# Design review: a minibinder against a YgdI/YgdR family lipoprotein

The target is a YgdI/YgdR family lipoprotein from Periweissella.

Target sequence: MLKKLLLIPLAATSGLLLAGCGSSTLDGSYKGHLNLIGTRSTETLEFNGHHVTALQNGAKTGETGTYVLNGKQVKLNIDNAHMTFNVTNHGNDLVVTDADGIKALAHGTPYLKIAGQ

Starting binder sequence: SKEEKLKKVFRDAIDFVKLVIDRTDENNKEIAESGEGVKEKRKEFTELVEESVEIYTKAFIRDLKKALAQ

Here is the predicted structure of the unmutated complex.
């Protein structure tokens, strides 16, 4: 169905998350420097396919989560904790716009893409 | 469920309070070790906490409204 429906030229894939059209993923790792009431820490978000993993000091801090990339917005869910980002700087920055719990304090924090290995 | 979402909202609020308590204790120790500018350092920390409470309160209200709308 995907292959036939993707021949529809205009808005054909905007409502369907299917391979080859309208489908978007992030790849690689983004590092953020968090400041929670003066306590500084770092967190790396590793994106692979439709999955995201949070790492601290190279170690996974929770279960592998999922995310949705919709235009210039990323919404992720790791261990039922949600975060939302704006994608800026040509895809190299994820800037926190919203988050559950204590990470709401990270509003405006940029997670910067780590150079490829 | 509504109940599970509400429980999470309040658990997160408890975690925020714990963070404030822990940071206050750490700040008091840092001031005691420094011995200088106690009044100014106290004021700076109070302003940091007040800003953090403002930010967190907005998120808490948003999340509470979402949980109640279930």
């Amino acid at each position: 169905m995907l292959k036939k429906l993707l021949l529809i030229p205009l808005a054909a894939t905007s409502g369907l998350l299917l391979a080859g059209c309208g489908s978007s993923t992030l790849d690689g790792s983004y590092k953020g420097h968090l400041n929670l009431i003066g306590t500084r820490s770092t967190e790396t978000l590793e994106f692979n396919g439709h999955h995201v993993t949070a790492l601290q000091n190279g170690a996974k801090t929770g279960e592998t989560g999922t995310y949705v990339l919709n235009g210039k917005q990323v919404k992720l869910n790791i261990d039922n904790a949600h975060m939302t980002f704006n994608v800026t700087n040509h895809g190299n920055d994820l800037v926190v716009t919203d988050a559950d719990g204590i990470k709401a304090l990270a509003h405006g924090t940029p997670y910067l893409k780590i150079a490829g290995q | 469920s509504k109940e599970e979402k509400l429980k999470k909202v309040f658990r997160d609020a408890i975690d925020f309070v714990k963070l404030v308590i822990d940071r206050t204790d750490e700040n008091n120790k840092e001031i005691a070790e420094s011995g200088e500018g106690v009044k100014e350092k106290r004021k700076e920390f109070t302003e940091l906490v007040e800003e953090s409470v403002e930010i967190y309160t907005k998120a808490f209200i948003r999340d509470l409204k979402k949980a109640l709308a279930q």

Every structure described here, and every gain, loss or tie in binding, is computed rather than measured.

## 1. L48P+D63L

On the binder's second helix, L48 rests against target I37, and D63 lies near the similarly charged target D100. Introduced together, these mutations severely compromise predicted affinity, so the starting sequence remains the working design. No reliable binding pose emerges. Proline probably disrupts the helix, although its effect cannot be separated from that of D63L.

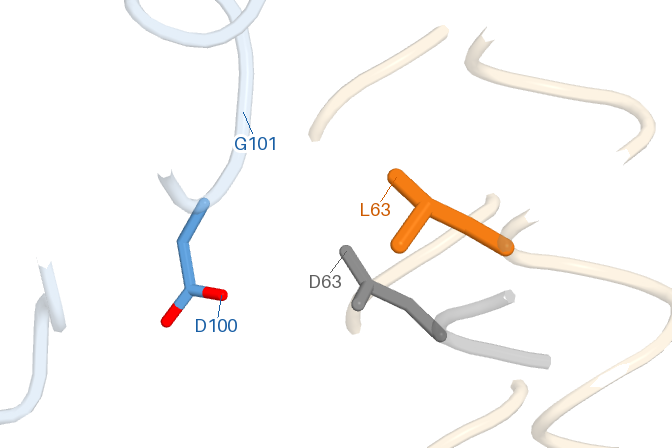
D63L near target D100 and G101, with the old side chain gray, the new one orange and target residues blue. In every panel, a dashed line is a polar contact in that particular model; the discussion ignores those that don't recur across predictions.

## 2. Y56W+D63Q

Binder Y56, also on helix 2, covers target G101, while D63 faces target D100. Against the working design, Y56W+D63Q likely ties on predicted binding and is not kept. Q63 hydrogen-bonds to target D100 and the backbone of target A99, but W56 only grazes target G101, A104 and L105. Better polar contacts may be offsetting poorer packing.

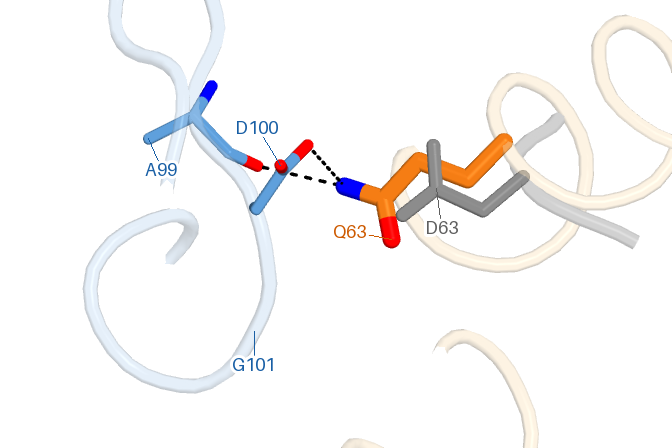
D63Q beside target A99, D100 and G101.

## 3. F16M+V20L

On the binder's first helix, F16 meets target L105 and V20 just reaches target I37. The variant looks like a worse binder than the working design in the prediction. Both new residues contact target I37, and M16 retains target L105. However, binder L19 loses target I102, and binder R23 loses its hydrogen bond to target T39. Crowding around one target residue may displace useful neighbors.

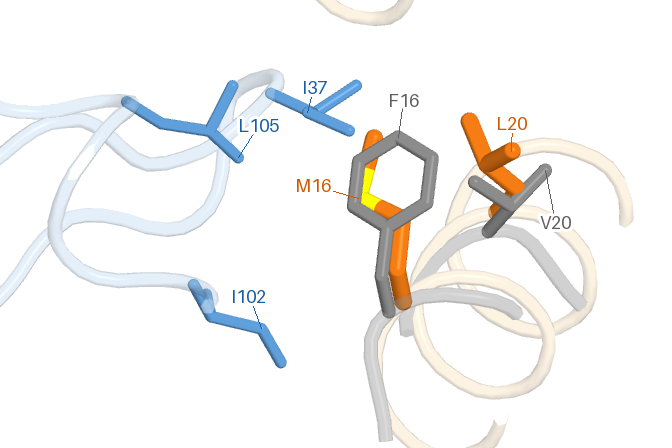
F16M+V20L with target I37, I102 and L105.

## 4. A59M+R62Y

In helix 2, binder A59 brushes target A104, while R62 forms a salt bridge with target D98 and a hydrogen bond to the backbone of target A99. Modelled with the target, this variant is seemingly a far weaker binder. Its placement is uncertain. Tyrosine cannot replace the charge pairing, and methionine may be too large, so either could be responsible.

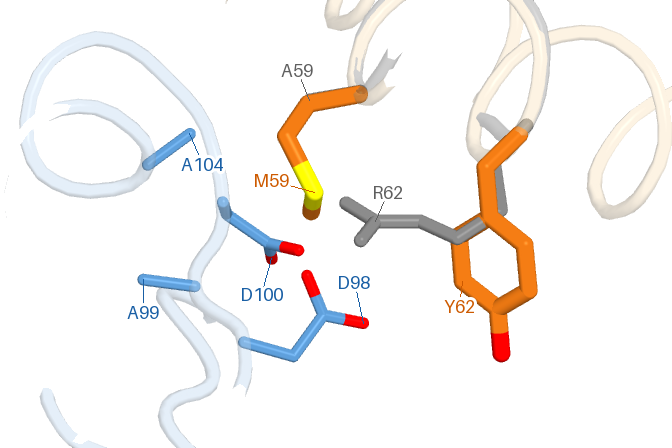
A59M+R62Y laid onto the working design's pose, near target D98, A99, D100 and A104.

## 5. R23Q+S52Y

Binder R23, on helix 1, lies along target I37 and G38, hydrogen-bonding to the target's I37 backbone and T39. Binder S52 meets the same isoleucine from helix 2. With both mutations introduced, predicted affinity falls sharply. The model settles on no dependable pose. Glutamine's shorter reach or tyrosine's bulk could plausibly upset the fit around this target loop.

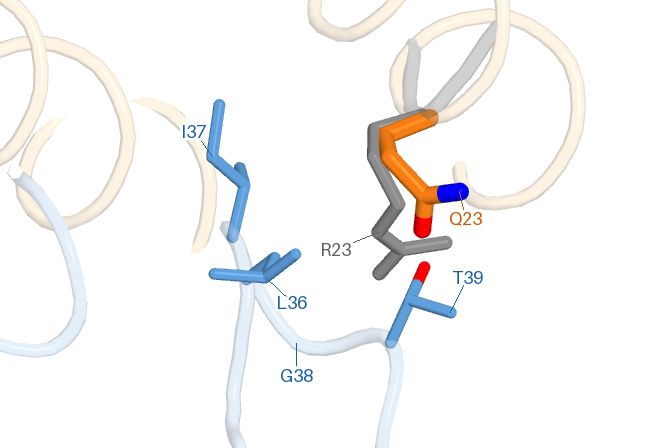
R23Q laid onto the working design's pose, beside target L36, I37, G38 and T39.

## 6. K8Y+R23D

Binder K8, early in helix 1, forms a salt bridge with target D100, while R23 holds the target's I37 to T39 stretch. Against the working design, K8Y+R23D is expected to lose heavily on binding. No trustworthy complex results. Removing two positive charges and adding a negative one probably suits this acidic site poorly, and aspartate cannot donate arginine's hydrogen bonds.

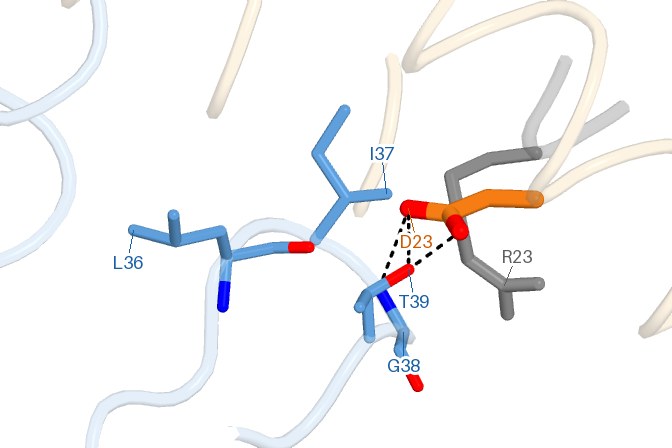
R23D with target L36, I37, G38 and T39.

## 7. K8S+D15W

Binder K8 pairs with target D100, and D15, two turns along, touches target I102. The modelled variant looks like a worse binder than the working design. S8 makes no lasting contact, and W15 merely skims target I102. Binder F16 and Y56 pick up that isoleucine and binder D63 hydrogen-bonds to the target's G101 backbone, while binder R23 leaves target G38. The rearrangement apparently fails to repay the lost contacts.

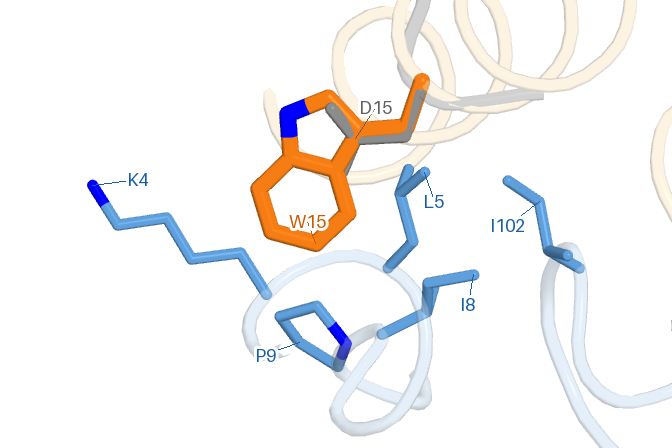
D15W with the earlier binder laid onto the new pose, showing target K4, L5, I8, P9 and I102.

## 8. D15M+L19I

On helix 1, binder D15 contacts target I102, and L19 spans target I37 and I102. Modelled in complex, D15M+L19I is seemingly a much weaker binder. The pose is too uncertain to show why. Isoleucine branches close to the backbone and may fit poorly between the two target residues, but neither mutation is tested alone.

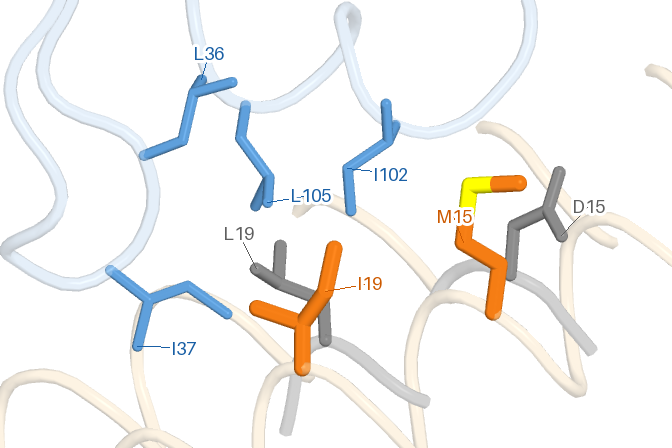
D15M+L19I among target L36, I37, I102 and L105.

## 9. A13F+L48I

Binder A13, on helix 1, has no stable target contact, whereas L48 leans on target I37. Introduced into the binder, A13F+L48I compromises computed affinity. I48 keeps the contact and F13 gains none. Elsewhere, binder D15 loses target I102, and binder R23 loses both target G38 and its hydrogen bond to the target's I37 backbone. This suggests an indirect effect, perhaps a shift in how the helices sit.

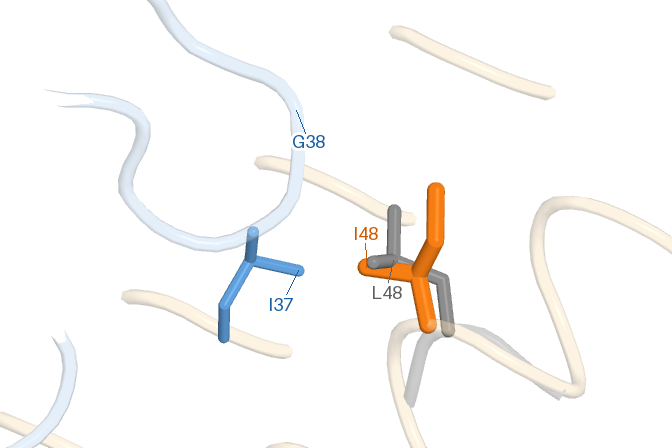
L48I next to target I37 and G38.

## 10. L19K+R23M

Binder L19 bridges target I37 and I102, and R23 hydrogen-bonds to target I37 and T39. Against the working design, the pair likely loses by a wide margin on predicted binding. K19 retains both isoleucines and hydrogen-bonds to target T39, while M23 keeps only the packing on target I37 and G38. Binder F16 moves from target L105 to I37, binder S52 gains target L105, and binder D15 loses target I102. Placing a charge among nonpolar groups and removing arginine's hydrogen bonds may both be costly.

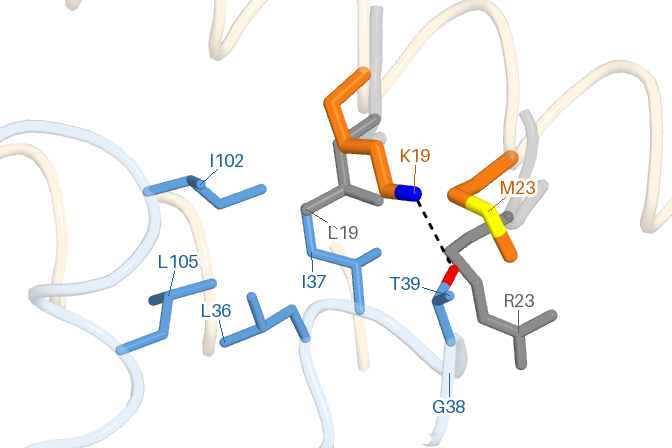
L19K+R23M with target L36, I37, G38, T39, I102 and L105.

## 11. K8F+L19F

Binder K8 supplies a salt bridge to target D100, and L19 sits between target I37 and I102. In the prediction, K8F+L19F looks like a better binder, and it becomes the working design. F8 lies against target N80, and F19 reaches target L36 while keeping both isoleucines. Binder R11 gains a hydrogen bond to the target's D79 backbone, and binder F16 trades target L105 for I102.

Broader hydrophobic coverage plausibly outweighs the costs: binder D12 approaches the like charge of target D100, binder D15 loosens from target I102, and binder R23 leaves target G38. Neither phenylalanine can be credited alone.

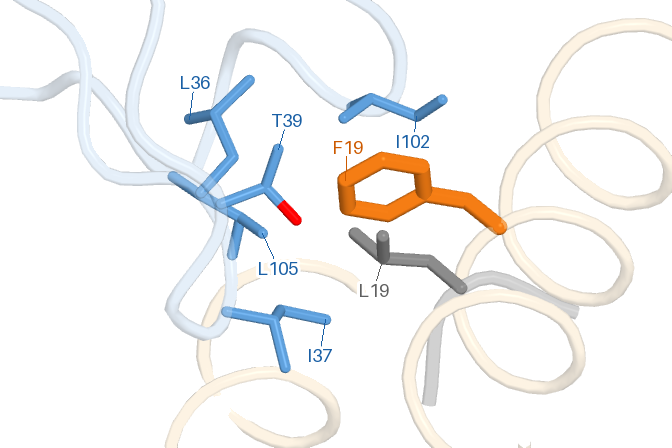
L19F with target L36, I37, T39, I102 and L105.

## 12. R11A+D12N

On helix 1, binder R11 hydrogen-bonds to the backbone of target D79 and N80, while D12 touches target G101 close to target D100. The modelled variant is seemingly far weaker than the new working design. N12 keeps target G101, but A11 holds nothing. Binder F8 slips from target N80 to D100, binder F16 returns from target I102 to L105, and binder R62 releases the target's A99 backbone. Relieving repulsion apparently cannot make up for losing the arginine anchor.

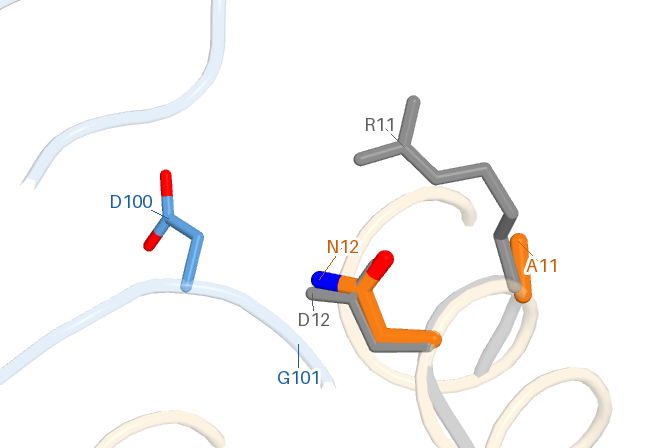
R11A+D12N with the earlier binder laid onto the new pose, near target D100 and G101.

## 13. D12A+D15E

Binder D12 sits on target G101 beside target D100, and D15 now hardly reaches target I102. Introducing D12A+D15E greatly reduces predicted affinity. No convincing pose is found, so contacts cannot explain the drop. Both designs that replace D12 fare badly, hinting that it is useful despite its charge, although each carries a second mutation.

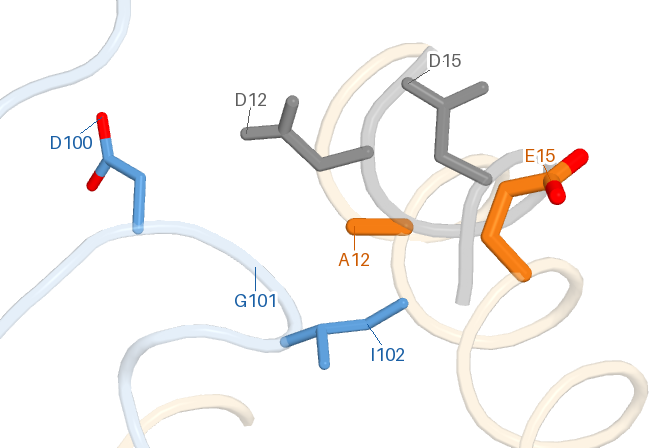
D12A+D15E beside target D100, G101 and I102.

## 14. F8Y+Y56M

Binder F8 rests on target N80, and Y56 on target G101. Against the working design, F8Y+Y56M is predicted to lose substantially on binding. Y8 adds a hydrogen bond to target N80, M56 touches target G101, I102 and L105, and binder R11 gains a salt bridge with target D79. Yet binder R62 loses its bonds to the target's A99 backbone and D100. That loss, or the missing ring over the glycine, may outweigh the additions.

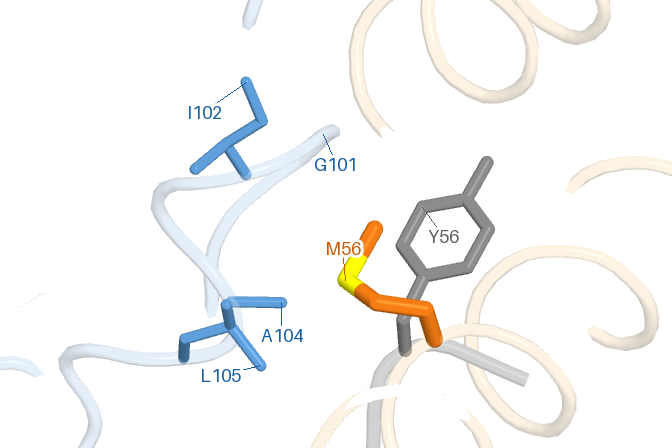
Y56M with target G101, I102, A104 and L105.

## 15. V49W+Y56L

On helix 2, binder V49 lightly touches target I37, and Y56 covers target G101. By computation, the variant looks like a far worse binder than the working design. It cannot be placed reliably. Tryptophan may overfill the space beside target I37, and leucine lacks a flat face to lay over glycine.

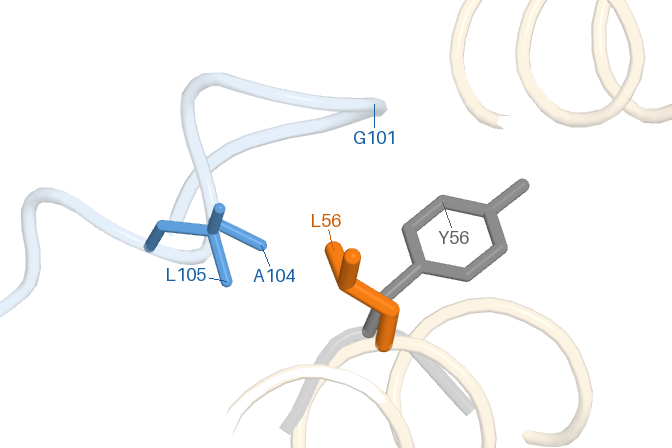
Y56L laid onto the working design's pose, near target G101, A104 and L105.

## 16. K18N+Y56F

Binder K18, on helix 1, makes no persistent target contact, while Y56 lies over target G101. Modelled in complex, K18N+Y56F is seemingly a stronger binder, and both mutations are kept. N18 stays off the target, and F56 preserves the glycine contact. Binder I55 gains target A104, and binder R11 forms a salt bridge with target D79, although that bridge does not rescue design 14. Keeping the ring without its hydroxyl may suit this nonpolar patch, but K18N could also contribute.

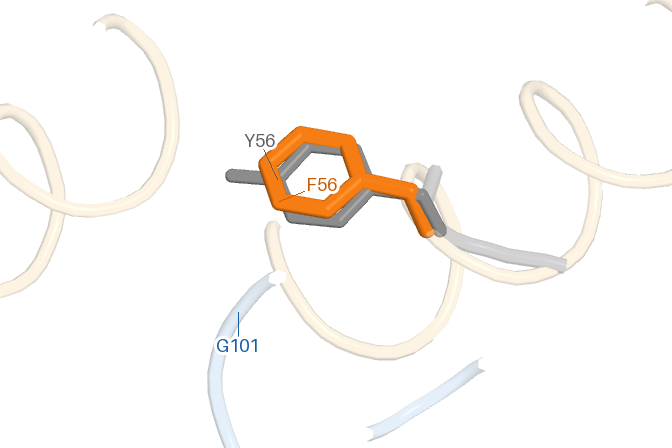
Y56F beside target G101.

## What this target wants from a binder

The best design is design 16, which carries K8F+K18N+L19F+Y56F. It has a confidently modelled interface and is predicted to bind far better than the start.

Final binder sequence: SKEEKLKFVFRDAIDFVNFVIDRTDENNKEIAESGEGVKEKRKEFTELVEESVEIFTKAFIRDLKKALAQ

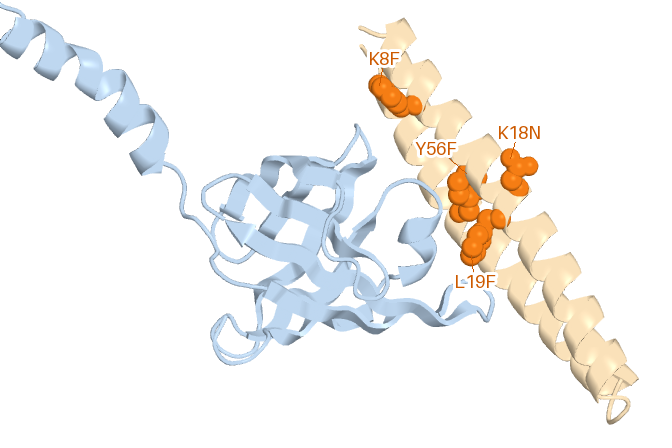
The final complex, with the target pale blue, the binder pale orange and side chains that differ from the start as orange spheres.

The predictions favor a hydrophobic center around target I37, I102 and L105. Binder F19 spans target L36, I37 and I102, with binder F16 sharing the last. Binder F45, L48 and the small S52 surround target I37, while binder I55 covers target A104 and L105. Phenylalanine also appears to suit binder position 8, against target N80, and position 56, over target G101.

Around this center, they favor three binder arginines: R11 at target D79 and N80, R23 at target I37 and T39, and R62 at target D98, A99 and D100. Every design that replaces one is predicted to be far weaker.

They disfavor designs with a helical proline, lysine or isoleucine at binder position 19, aliphatic residues at 56, or much more bulk at 49, 52 or 59. Removing the like charges at binder D12 or D63 brings no predicted gain in the combinations tried. Because all mutations come in pairs, each single-position preference remains an inference.